# A nanobody against a Fis family regulator from Paraburkholderia saeva

A methionine at the end of the target's last helix offers a binder both a hydrophobic side chain and accessible backbone. It belongs to a largely helical site on a Fis family transcriptional regulator from Paraburkholderia saeva. All structures and binding outcomes here are computed predictions, not measurements.

Target sequence: MSVSRSIHHAAPVVRALHARAGVMMLPRQAADALSLRYHLSLAVLDAGHGSHHHLSYVTQILMLTYVLVEAGYGEYPSAEFLSAMNGASAAFARGQQAGEWFLERETADRFAAILMLHDQQLLSVPVADIAIASDRAAAMSGM

Starting nanobody: QVQLVESGGGLVQPGRSLRLSCAASGYNISLFRVAWYRQAPGKQRELVASINNNGGTNYADSVKGRFTISRDNGKNTVYLQMNSLKPEDTAVYYCNVAFGDYWGQGTQVTVSS

Folding the sequences together gives this model.
């Protein structure tokens, strides 16, 4: 049994059945609209006009991206997610203390790169799997 | 690089208290749900308590009212206060951070006369 993913690499038959059940894909226009929303939210943070909502939203997308990578959709180093989330933690603390909602440049650059991976996930991951991953991402924090 | 270190375990008599700590390094845990699990010999690991990033908690029925989970994000640490300990609480207690699925090495708690 494959161990690196708790449900990971179940027999090929199980994976094939899951893929069939989740064949519905996001329409391209919906994926583009979502992509615009999170990239724009990051740009608002970079321009110095961010809010708690902007930071929360892009952080939720980052967590969703991580969960989808763990589910086998795309590849990205876990250390980069860790670094991005450490930067996000610092940004939330600063925002709560001082009302200033922004990401340090290095963290913002990491977010931008990870959000480009999410662009590809939206084009290749079935809607059902995105929904499952979204529920798992929410359970990791309570955000 | 990421390390979770549990401490505070030991041998105590029934009815006594212990406070476990889980200190994280290399990883800021403030945004994430953290949980305590325990595993007694010959049994499956079971959830004891969890705390999410906004302070919301959940407890196993067997410890409800006796154990309290808390977090100090300034110290990057989560605690488990264990009161009114019983022999059936004897186990190795593990800390887990949900994002990244990191685990500590565990701390032994033994409750016996």
């Amino acid at each position: 049994m494959s161990v690196s993913r708790s449900i990971h690499h179940a027999a090929p038959v199980v994976r094939a059945l899951h893929a069939r059940a989740g064949v519905m894909m996001l329409p391209r226009q919906a994926a583009d609209a979502l992509s615009l929303r999170y990239h724009l939210s990051l740009a608002v943070l970079d321009a110095g006009h961010g809010s708690h909502h902007h930071l929360s939203y892009v952080t939720q997308i980052l967590m969703l991206t991580y969960v989808l990578v763990e589910a086998g959709y795309g590849e990205y180093p876990s250390a980069e997610f860790l670094s991005a989330m450490n930067g996000a933690s610092a940004a939330f603390a600063r925002g709560q203390q001082a009302g200033e909602w922004f990401l340090e440049r290095e963290t913002a650059d990491r977010f931008a790169a990870i959000l480009m991976l999410h662009d590809q996930q939206l084009l290749s991951v079935p809607v059902a799997d995105i929904a499952i991953a979204s529920d798992r991402a929410a359970a990791m924090s309570g955000m | 690089q990421v390390q979770l270190v549990e401490s505070g375990g030991g041998l105590v008599q029934p009815g006594r208290s212990l406070r476990l700590s889980c200190a994280a390094s290399g990883y800021n845990i403030s945004l994430f749900r953290v949980a305590w699990y325990r595993q007694a010999p010959g049994k499956q690991r079971e959830l004891v308590a969890s705390i999410n990033n906004n302070g919301g908690t959940n407890y196993a029925d067997s410890v409800k009212g006796r154990f309290t989970i808390s977090r100090d994000n300034g110290k990057n640490t989560v605690y488990l206060q264990m009161n009114s300990l019983k022999p059936e609480d004897t186990a190795v207690y593990y800390c887990n951070v949900a994002f990244g699925d990191y685990w500590g090495q565990g701390t032994q708690v033994t409750v016996s006369s």

Numbering is sequential along each chain, with no antibody scheme. The methionine is target Met140, contacted at the outset by the nanobody's Arg33, Ala98 and Phe99. Each candidate is built from and compared with the reference, the best design so far.

## CDR1 and the target's helical face

Here L31Y is examined. Predicted binding is greatly diminished by it. The nanobody's Leu31 rests against target Ala88, Ser89 and Phe92, whereas the tyrosine variant cannot be placed reliably. The larger ring may not fit as this design sits.

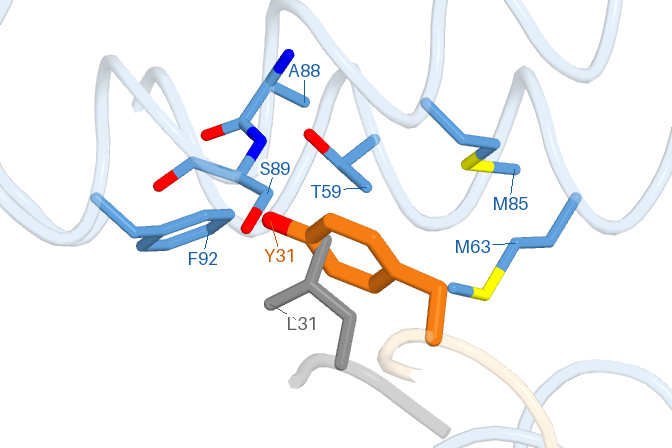
L31Y near target Ala88, Ser89 and Phe92, with the old side chain gray, the new one orange and target residues blue. Each close-up shows one of several predicted models, with close polar atoms joined by dashes; the description keeps to bonds found in a majority of the models.

The N28Q and L31M variant is built from the reference and is predicted to be the weaker binder. Gln28 keeps the backbone hydrogen bond to target Asn86 but loses Asn28's contact with Ser89. Met31 retains leucine's partners and adds target Met85. Either change could be responsible.

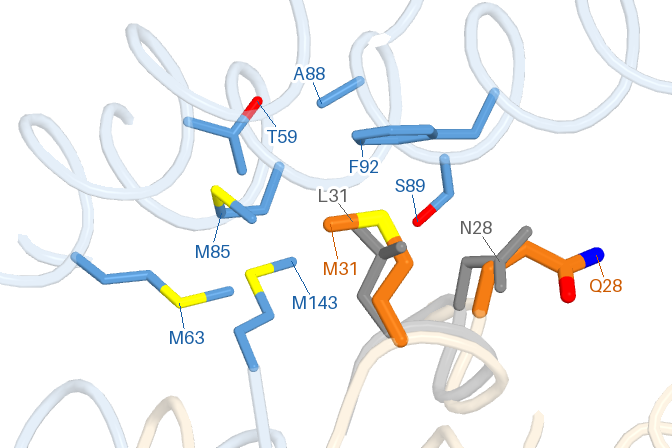
N28Q and L31M near target Met85, Ser89 and Phe92.

Once N28W and F99Y are introduced, expected binding is neither tighter nor weaker. The nanobody, however, docks differently. Trp28 lies against target Leu26, Pro27, Ala30 and Leu34. Tyr99 leaves the patch around target Met85 and Met140 for Leu34, Ile61, Leu64 and Ile130, and hydrogen-bonds to His118. The tie therefore says little about the original site, and the reference stays.

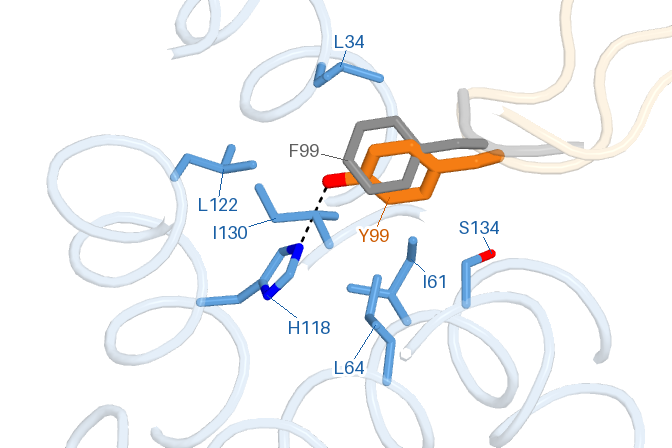
F99Y near target Leu34, Ile61 and His118, with the old binder laid onto the new pose.

## The target's C-terminus and the patch beside CDR3

Here R33K in CDR1 is examined. Modelled binding is essentially unaffected, and the change is not kept. Like arginine, lysine donates a hydrogen bond to the backbone of target Ala139 and pairs its own backbone with Met140. Either long, positive side chain plausibly suits the carbonyls exposed at a helix end.

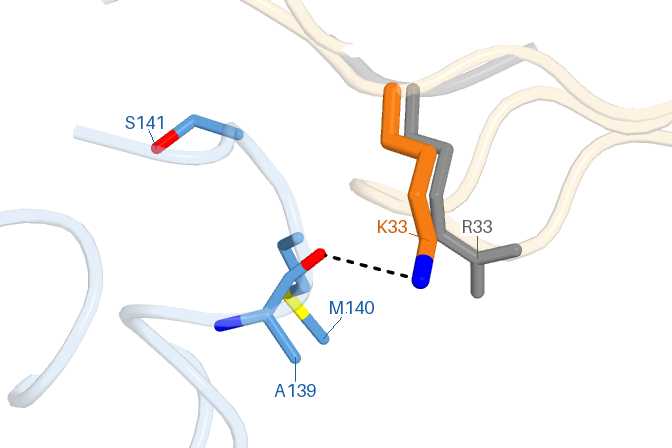
R33K beside target Ala139, Met140 and Ser141.

The F99L variant, changed in CDR3, is predicted to be much the weaker binder. Phe99 lies among target Met63, Tyr66, Phe81, Met85 and Met140, and with leucine no dependable complex emerges. Leucine is hydrophobic too, but probably lacks the reach and flat face that these sulfur-bearing and aromatic neighbours favor.

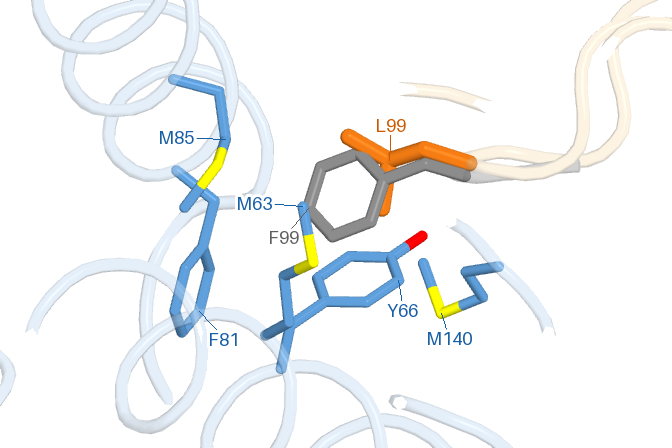
F99L among target Met63, Tyr66, Phe81, Met85 and Met140.

Once L31Q and F99I are introduced, the nanobody is expected to bind far more weakly. Its placement becomes uncertain. A polar amide replaces the leucine beside target Phe92, and a branched side chain replaces the ring beside Met85. Both could hurt, and their effects cannot be separated.

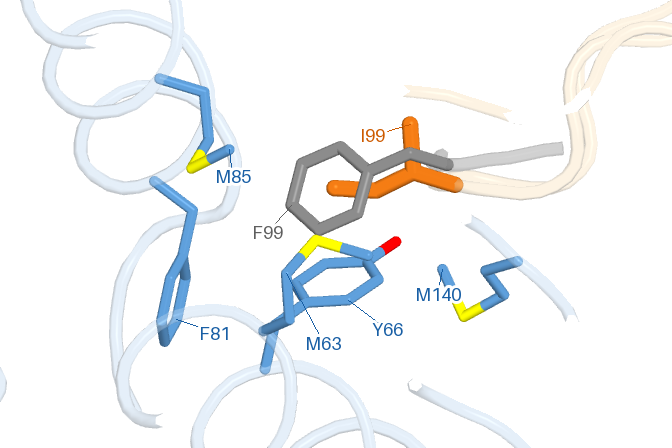
F99I near target Tyr66, Met85 and Met140.

## The CDR loops along the helices

Here L31A is examined. Predicted binding is about the same, so the reference stands. Ala31 loses target Ala88 but still touches Ser89 and Phe92, and the nanobody's Asn28, Ser30 and Ala31 all gain hydrogen bonds to Ser89. Meanwhile, Asn53 stops resting against target Ser141, and Gly100 loses its bond to Tyr66. These gains and losses may cancel.

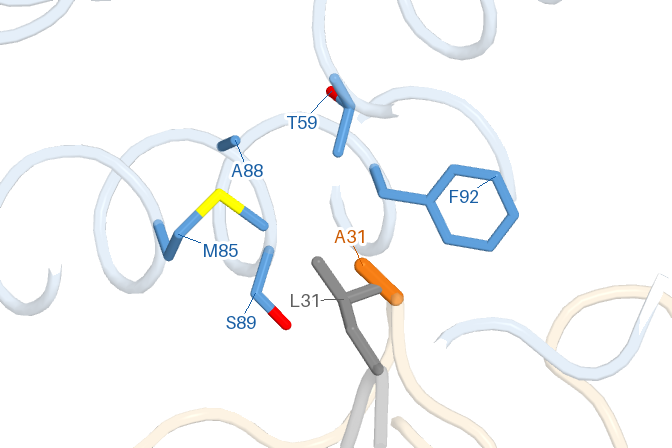
L31A beside target Ala88, Ser89 and Phe92.

The G100Y variant is, by prediction, much the weaker binder. The nanobody's Gly100 hydrogen-bonds through its backbone to target Tyr66, while the tyrosine variant finds no convincing position. A bulky ring may crowd this turn of CDR3.

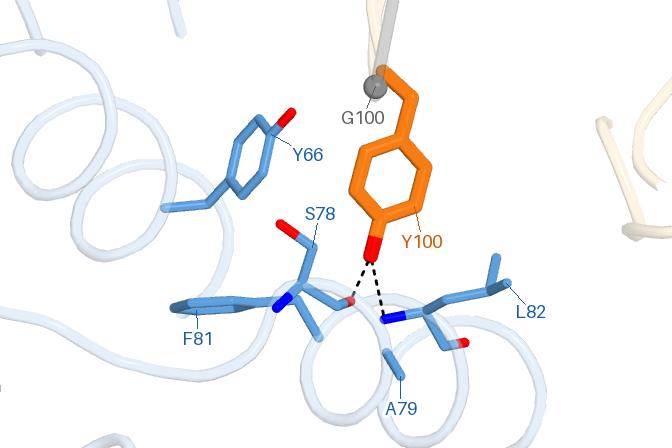
G100Y near target Tyr66, Phe81 and Leu82.

Once Y27V and R33Y are introduced, computed binding becomes far weaker. The changes remove the ring against target Leu82 and the charged side chain that reaches the Ala139 backbone. With no trustworthy structure, neither can be singled out.

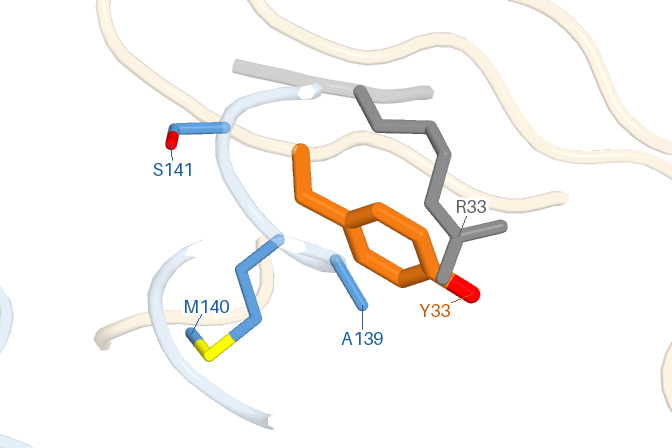
R33Y beside target Ala139, Met140 and Ser141.

Here R33T and F99I are examined together. Predicted binding is diminished, and the docking is unresolved. Threonine is probably too short to reach target Ala139 as arginine does, and isoleucine offers no ring to Tyr66 and Met85. Their separate costs are unknown.

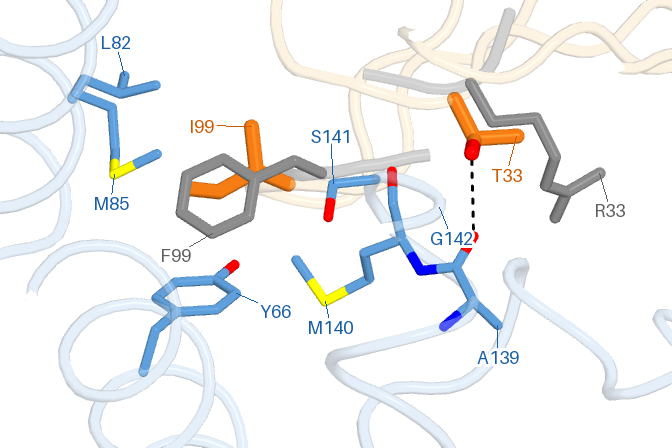
R33T and F99I near target Tyr66, Met85, Ala139 and Met140.

The Y27F and N28Q variant is expected to be much the weaker binder. In the reference, Tyr27 touches target Leu82, and Asn28 meets Asn86 and Ser89. Removing a hydroxyl and lengthening an amide look conservative, yet no reliable arrangement remains to show which matters.

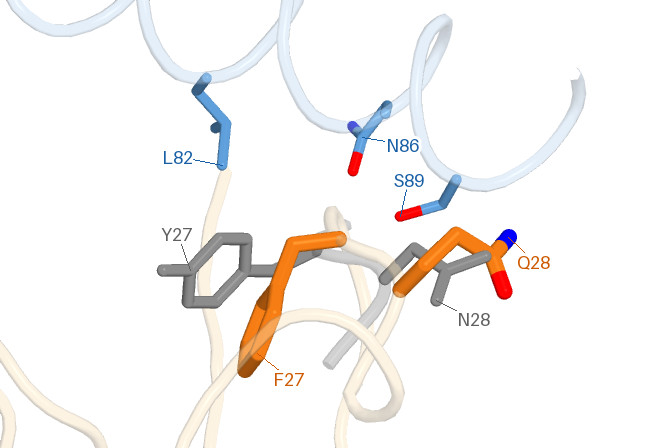
Y27F and N28Q near target Leu82, Asn86 and Ser89, with the variant laid onto the earlier design's pose.

Once G100P is introduced, the nanobody is predicted to bind far more tightly, and this candidate becomes the reference. Pro100 gives up glycine's hydrogen bond to target Tyr66 and sits against Leu82. The nanobody's Phe99 loses target Met63, but Tyr27 gains Asn86, and Asn28 hydrogen-bonds to Ser89 through both backbone and side chain. Proline may stiffen the turn while adding a hydrophobic surface compact enough to fit where tyrosine apparently does not.

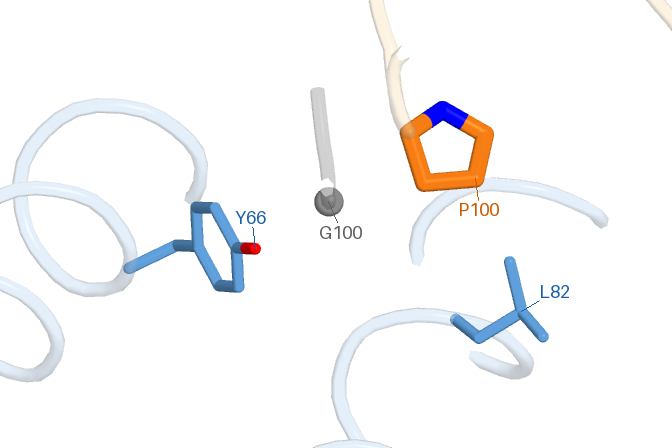
G100P beside target Tyr66 and Leu82.

## Across the site, from Ala139 to Phe92

Here R33K is examined again, now alongside Pro100. Modelled binding is greatly diminished. Lysine keeps the bonds to target Ala139 and Met140, so local contacts do not explain the result. Farther off, the nanobody's Asn28 loses its side-chain bond to target Ser89 and its contact with Ala90, and Ser30 loses its backbone bond to Ser89. Arginine may help hold CDR1 in this particular arrangement.

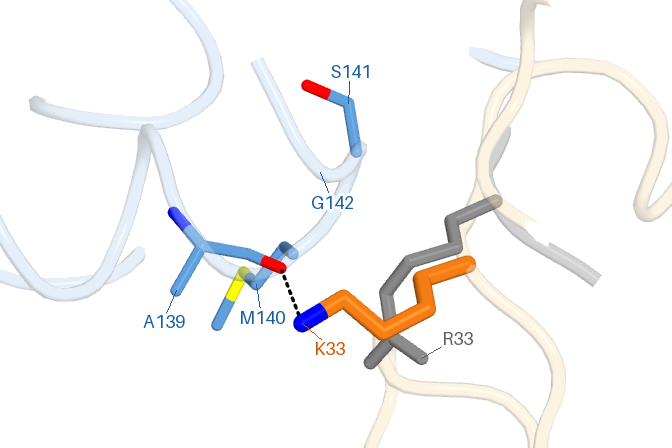
R33K beside target Ala139, Met140, Ser141 and Gly142.

The Y27M variant is predicted to be much the weaker binder. Met27 keeps target Leu82 but loses Asn86, and neighbouring Asn28 loses its bonds to Ser89 and its contact with Ala90. The nanobody's Val2 and Pro100 gain target Leu82 and Tyr66 respectively, without making up the difference. Tyrosine may brace the start of CDR1 better than a flexible chain.

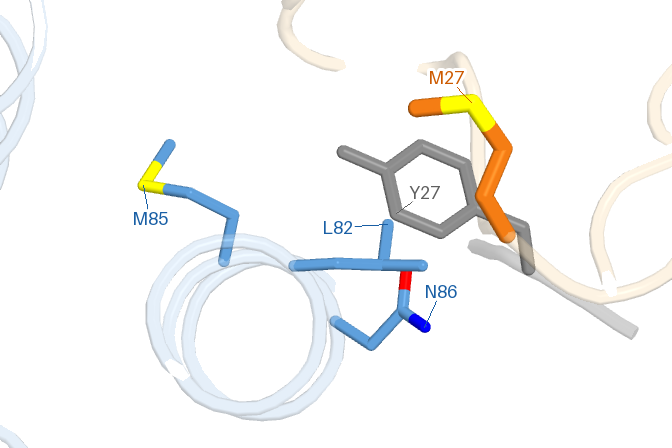
Y27M near target Leu82, Met85 and Asn86.

Once F99L is introduced into this reference, expected binding becomes far weaker. Phe99 here contacts target Tyr66, Met85 and Met140, and the leucine variant again has no credible placement. Pro100 appears not to relieve the need for the ring.

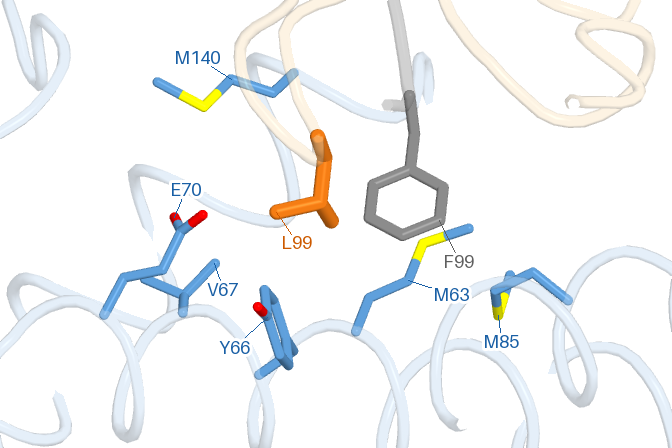
F99L near target Tyr66, Met85 and Met140.

Here L31Y and Y102H are examined together. Predicted binding is enhanced, and both are carried forward. Tyr31 keeps leucine's contacts with target Thr59, Met63, Ser89 and Phe92, along with the backbone bond to Ser89. It trades Ala88 and Met143 for Gln60 and Ser141, and hydrogen-bonds to Gln60 and the Ser56 backbone. In CDR3, Tyr102 only grazes target Leu82, and His102 makes no lasting contact.

The contacts point to Tyr31, but neither change is isolated in this background. Since L31Y alone fares badly in the starting design, its fit probably depends on Pro100, His102 or both.

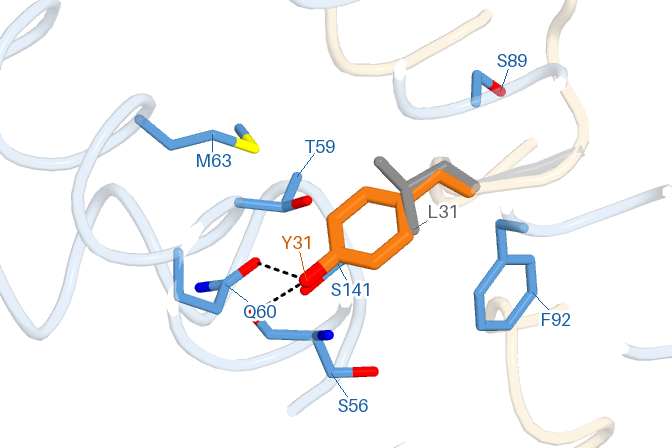
L31Y among target Ser56, Thr59, Gln60, Met63 and Phe92.

## The complex as a whole

The best design carries L31Y, G100P and Y102H. It is predicted to bind far better than the start, and its interface is modelled with confidence.

Final nanobody: QVQLVESGGGLVQPGRSLRLSCAASGYNISYFRVAWYRQAPGKQRELVASINNNGGTNYADSVKGRFTISRDNGKNTVYLQMNSLKPEDTAVYYCNVAFPDHWGQGTQVTVSS

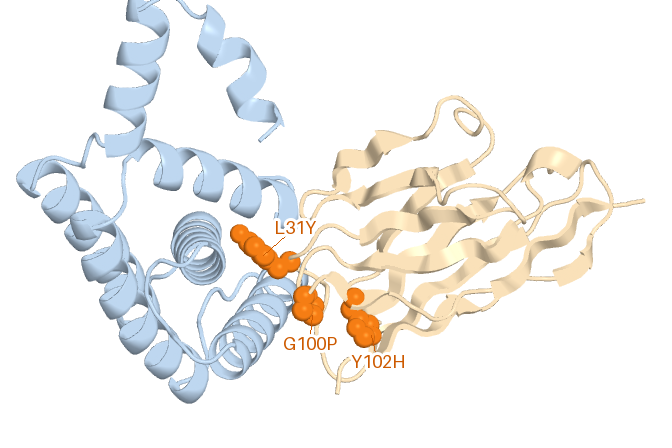
The final complex, with the target pale blue, the binder pale orange and side chains that differ from the start as orange spheres.

## What the target asks of a binder

The predictions favor phenylalanine at nanobody position 99, against target Tyr66, Met85 and Met140, followed by a compact proline at 100 against Leu82. In CDR1 they favor Tyr27 beside target Leu82 and Asn86, with Asn28 and Ser30 hydrogen-bonding to Ser89. In the company of Pro100 and His102, they favor tyrosine at 31, whose ring meets target Phe92 and whose hydroxyl can reach polar partners.

The target's C-terminal backbone is best met by Arg33, bonding to Ala139 and Met140, while Asn53 in CDR2 pairs with Ser141. The nanobody's Phe32 covers target Met63 and Met85, and framework Asn73 bonds to Gln96, though positions 32, 53 and 73 are untested.

The predictions disfavor leucine at 99, tyrosine at 100 and, once Pro100 is present, methionine at 27 or lysine at 33. Isoleucine at 99 and glutamine at 28 appear only in weaker pairs, so the case against them is less direct. Above all, avoid assuming that a change behaves alike in every background, and watch whether it disturbs CDR1's hydrogen bonds to target Ser89.